# Designing a nanobody against an HTH crp-type domain-containing protein

Target, an HTH crp-type domain-containing protein: MDLRENALKVLEDSKLIEDLKTFSPTNVFPSEHSILENRDYIRYLPFLLSGTVKVIGEDDNGNEILLYYIYPGETCIMSVLGALNDERSKVRAVVDETAEIMMIPVEKTQYLVTRYPSWSAFIFRLYHKRFEELLKMVNSIAFTKVDHRLEELLKSKSRHANSPELNVTHKQLADELGTAREVVSRLLKQMEKEGKLELGRNRIVLKK

Starting nanobody, numbered sequentially along its chain: EVQLVESGGGLVQAGGSLRLSCVASGIDISDDTLAWYRQPPGNERDWVATIDGDKKVYADSVKGRFTVSRDNAKNTLYLQMNSLEPEDTATYYCWDFKGFIWGQGTLVTVSS

All structures and binding outcomes here are computed predictions, not measurements.

## CDR2 and the CDR3 aromatics

Problem 1. What does the replacement D52S do in the binder's CDR2?

Solution. The modelled interface improves, and this variant becomes the parent, the best design so far. Serine keeps aspartate's packing on target P30 and hydrogen bond to target H33, giving up only the packing on that histidine. A small, neutral hydroxyl apparently suffices.

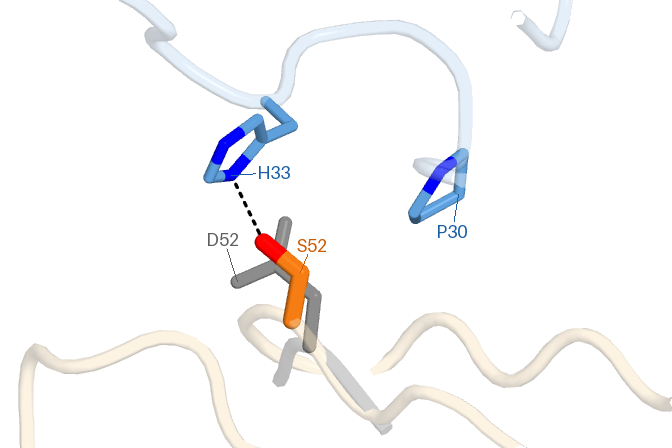
D52S beside target P30 and H33, with the old side chain gray, the new one orange and target residues blue. The close-ups each come from a single predicted structure, whose polar contacts are dashed; some don't hold up in repeat predictions, and the text doesn't count them.

Problem 2. How do T50V and V57L in CDR2 fare together with F100R in CDR3?

Solution. The interface deteriorates sharply, with no reliable pose predicted, so the parent stays. Valine cannot make T50's hydrogen bonds to target N27 and the V28 backbone, and arginine puts a charge where F100 packs on target P25, Y44 and M103. Either could matter, as could enlarging V57 against target V28 and P30.

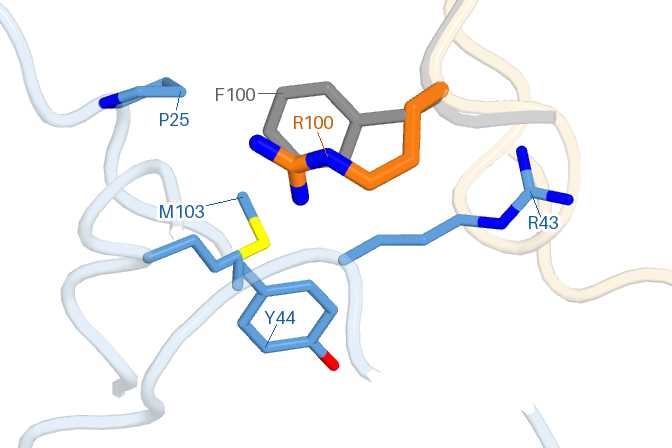
F100R laid onto the parent's pose, with target P25, R43, Y44 and M103.

Problem 3. What follows from F97L in CDR3?

Solution. The modelled interface deteriorates, and leucine is dropped. F97 rests on target F29, H33, I35 and Y44, whereas leucine reaches only F29 and Y44. Binder W95 also loses target F29. Despite new packing by binder Y37 and S52, leucine seems to cover less of the site while offering nothing polar in return.

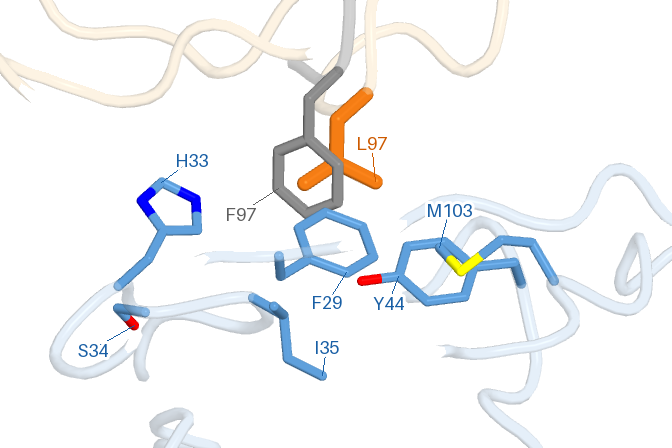
F97L among target F29, H33, I35 and Y44.

## CDR1 and its neighbors

Problem 4. What is the effect of A35L at the end of CDR1?

Solution. A large deterioration leaves the parent in place. Alanine only grazes target N27, and leucine packs against it. However, binder W47 loses its hydrogen bond and packing there, and binder Y37 stops packing on target T26. The added bulk probably crowds these framework contacts.

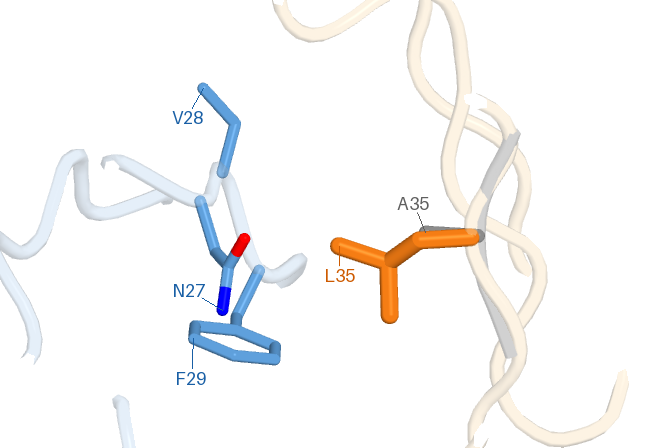
A35L next to target N27, V28 and F29.

Problem 5. What happens when D28T and I29L in CDR1 accompany the reversal S52D?

Solution. The modelled interface holds about level, and the parent is retained. Binder positions 28 and 29 make no lasting target contact before or after, while D52 regains its packing on target H33. Serine's earlier advantage may be modest, or the CDR1 replacements may offset its loss.

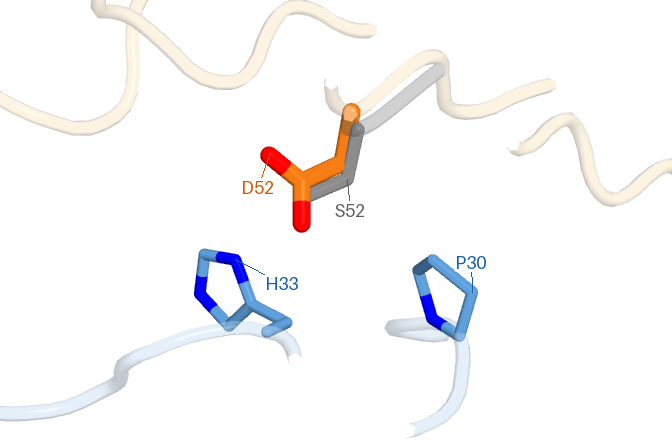
S52D with target P30 and H33.

## The CDR3 loop

Problem 6. How does F100Y compare with the parent?

Solution. Little changes, so phenylalanine stays. Tyrosine keeps target P25 but exchanges Y44 and M103 for P105. The site appears to accept either aromatic ring, and the extra hydroxyl finds no hydrogen bond to the target.

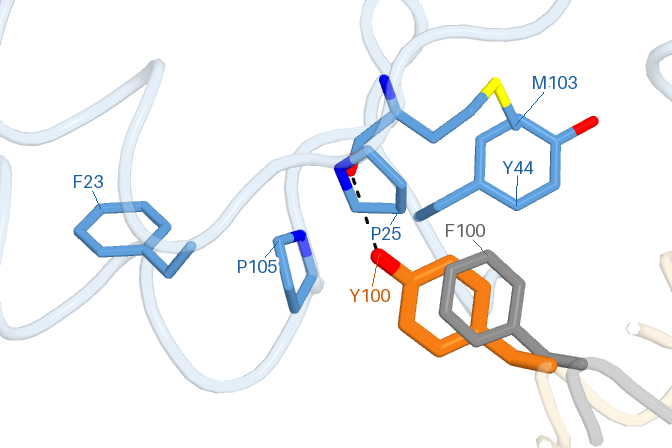
F100Y near target P25, Y44, M103 and P105.

Problem 7. What does F97E do?

Solution. It improves the modelled interface and joins the parent. Glutamate gives up packing on target H33 and I35 but still lies against F29 and Y44, and it forms hydrogen bonds to H33 and Y44. Leucine packs on the same two residues without those bonds, which suggests that the carboxylate makes the difference.

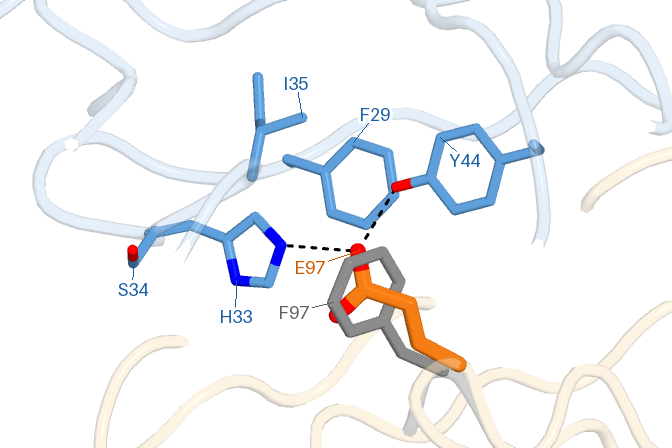
F97E with target F29, H33, I35 and Y44.

Problem 8. What comes of K98R, one position along?

Solution. The interface deteriorates markedly, and lysine is kept. K98 only brushes target R43, and arginine brushes both D40 and R43, while binder Y37 gains packing on target P25. These small differences do not explain so large a drop.

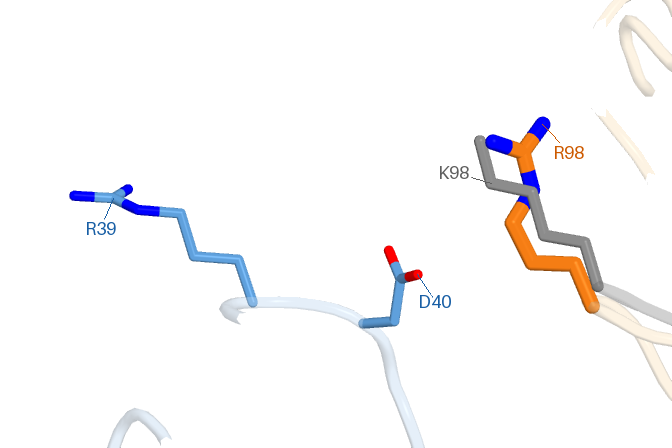
K98R near target R39 and D40.

Problem 9. How does CDR3 respond to W95L, G99L and F100G together?

Solution. Severe deterioration follows, with no dependable pose, and the parent stands. W95 packs on target F29 and M103, and F100 on target P25, R43, Y44 and M103. Removing both rings probably strips away much of the nonpolar contact. Replacing G99, which just skims target R43, could also strain the loop.

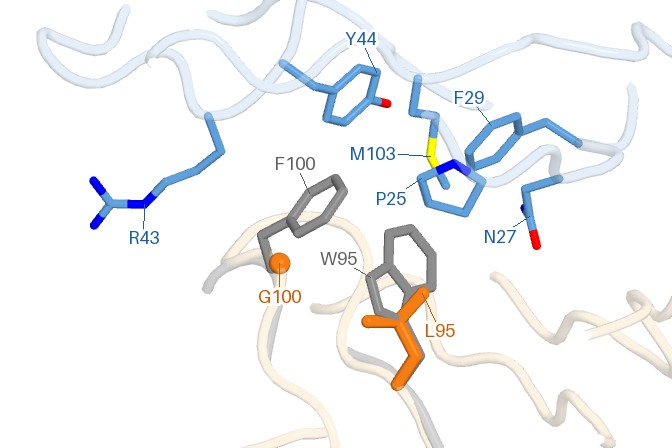
F100G and W95L laid onto the parent's pose, with target P25, F29, Y44 and M103.

## Across the three loops

Problem 10. What results from T33L in CDR1, V57Y in CDR2 and W95F in CDR3?

Solution. The modelled interface improves, and all three replacements carry forward. L33 keeps the packing on target F29 and H33 without threonine's hydrogen bond. Y57 holds target V28 and P30 and reaches T98 as well, while the smaller F95 keeps target M103 but releases F29.

Binder Y37, T50 and F100 gain packing on target P25, N27 and P105, respectively. Meanwhile, binder T50, S52 and K55 each lose a hydrogen bond. Broader packing may outweigh those losses, but no single replacement can be credited.

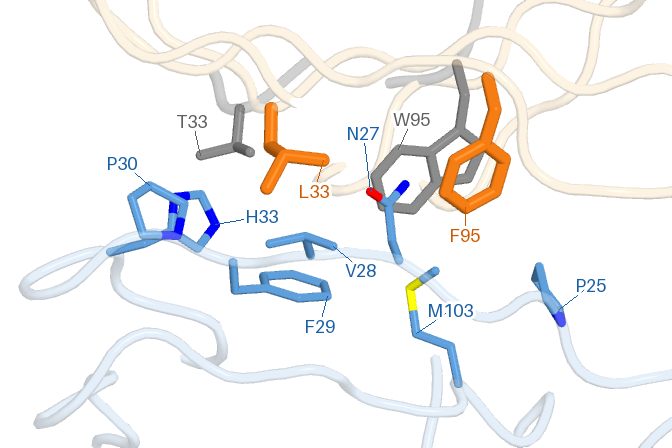
T33L and W95F with target F29, H33 and M103.

Problem 11. How does the new parent take Y57M, E97L and G99R?

Solution. Its modelled interface deteriorates greatly, so none is kept. M57 retains only target V28. L97 packs on target N27, F29 and M103 but lacks glutamate's hydrogen bonds, and R99 finds no stable partner. Binder F95 and F100 also lose target M103 and R43, respectively, although S52 recovers its bond to target H33. The lost glutamate is a plausible cause, but it is not isolated.

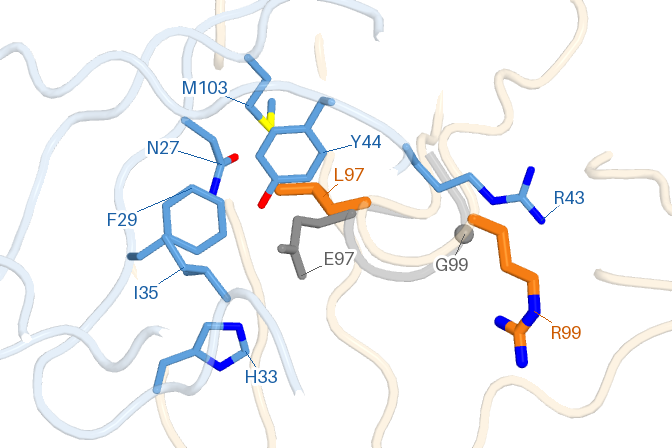
E97L and G99R with target N27, F29, H33, R43, Y44 and M103.

## Binder positions 33 and 50

Problem 12. What does L33P do in CDR1?

Solution. The interface deteriorates steeply, no convincing pose emerges, and leucine remains. L33 lies against target F29 and H33. Proline restricts the backbone and lacks an amide hydrogen, so it may distort the loop that presents this contact.

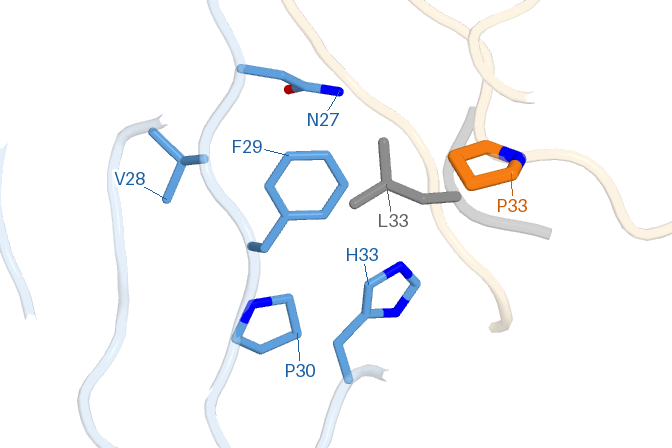
L33P beside target F29, P30 and H33.

Problem 13. What about L33H?

Solution. The modelled interface is essentially unchanged, and the parent is kept. The binder's histidine preserves packing on target F29 and H33, adds N27, and hydrogen-bonds to the target's V28 backbone. The position seems to accept polar and nonpolar side chains, though the extra contacts bring no clear gain.

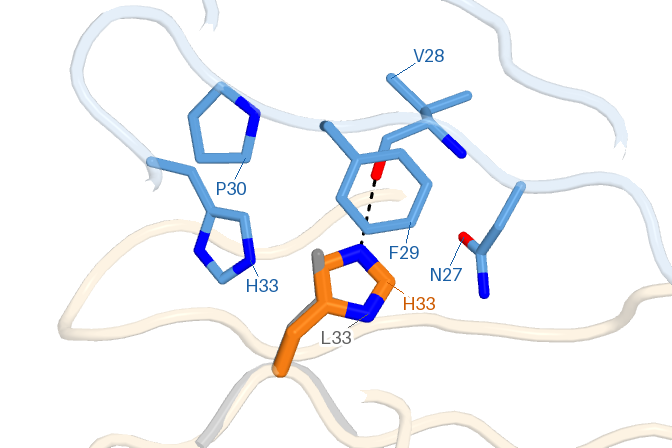
L33H with target N27, V28, F29 and H33.

Problem 14. How does T50R fare in CDR2?

Solution. The deterioration is large, the pose becomes uncertain, and threonine stays. T50 packs against target N27 and hydrogen-bonds to it, as do, in part, the binder's Y37 and W47. A long, charged arginine probably cannot fit into this close polar arrangement.

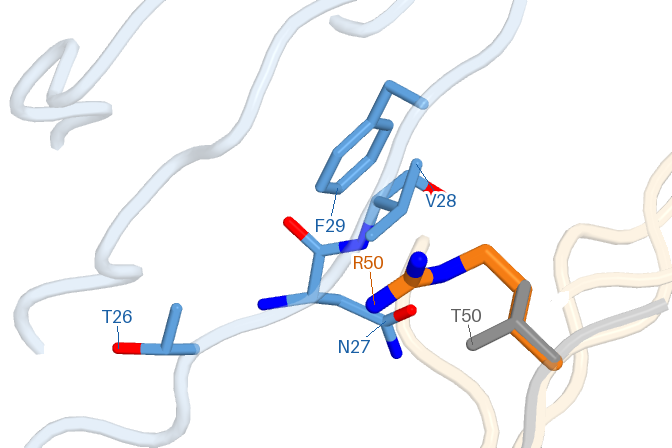
T50R laid onto the parent's pose, with target T26, N27, V28 and F29.

## Around target H33 and Y44

Problem 15. What happens when the reversals L33T and S52D are combined with E97M?

Solution. The modelled interface deteriorates heavily, and the set is discarded. T33 hardly reaches target H33, although D52 packs on it and hydrogen-bonds to it. M97 lies on target N27 and F29 without glutamate's bonds. Binder T50, Y57 and F95 also lose packing on target N27, V28 and M103, respectively. This again fits a role for glutamate, though the reversals may contribute.

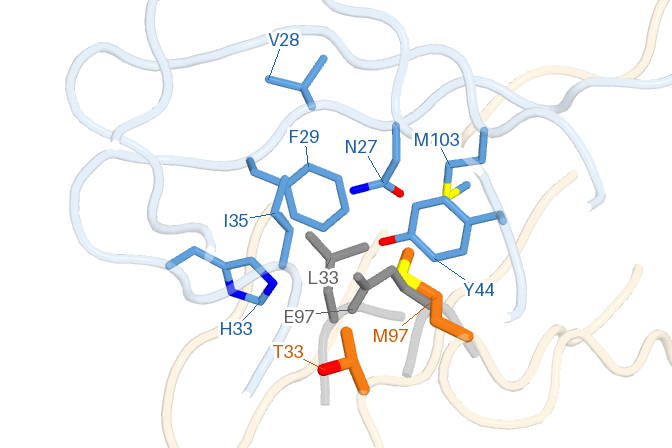
E97M and L33T with target N27, F29, H33 and Y44.

Problem 16. What is the effect of F100L in CDR3?

Solution. The interface deteriorates, and the parent is retained. Leucine keeps target R43 and Y44 but loses P25, M103 and P105. Since tyrosine is tolerated here, a broad aromatic ring appears to matter more than hydrophobicity alone.

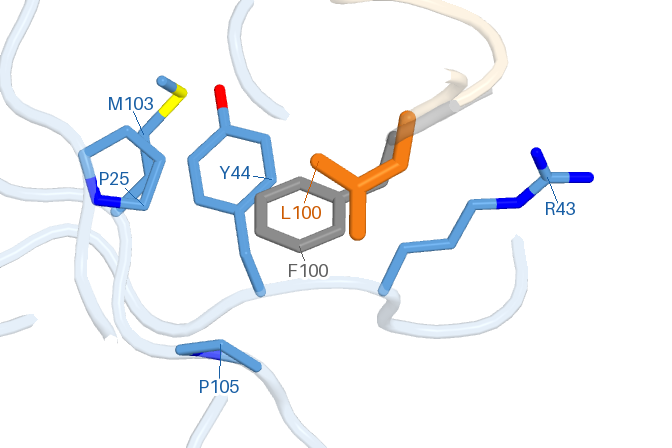
F100L among target P25, R43, Y44, M103 and P105.

## What the target wants

The best design is the parent from round 10, carrying T33L, D52S, V57Y, W95F and F97E. Its modelled interface is much better than the starting one and is predicted with confidence.

Final sequence: EVQLVESGGGLVQAGGSLRLSCVASGIDISDDLLAWYRQPPGNERDWVATISGDKKYYADSVKGRFTVSRDNAKNTLYLQMNSLEPEDTATYYCFDEKGFIWGQGTLVTVSS

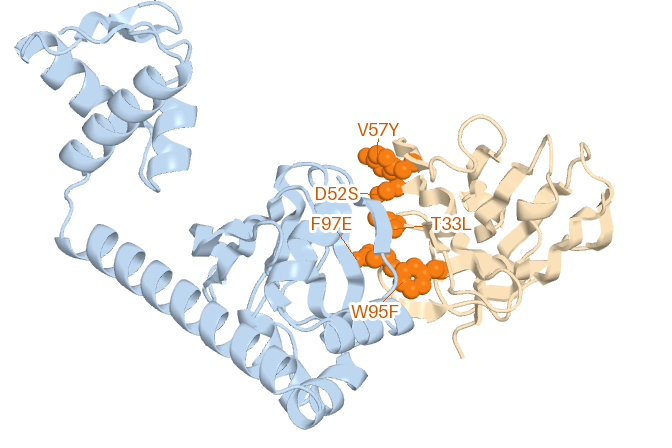
The final complex, with the target pale blue, the binder pale orange and the side chains that differ from the start as orange spheres.

The predictions favor a compact polar cluster around target N27, formed by binder Y37, W47 and T50, with a small alanine at binder position 35. They favor glutamate at binder position 97, hydrogen-bonded to target H33 and Y44, and an aromatic ring at position 100, over target P25 and its neighbors.

Leucine or histidine suits binder position 33, against target F29 and H33, and serine suits position 52, beside target P30. Binder Y57 and F95 extend the packing to target T98 and M103, though their individual worth is untested.

The predictions argue against added bulk at binder positions 35 and 50, proline at 33, leucine at 97 or 100, and, for unclear reasons, arginine at 98.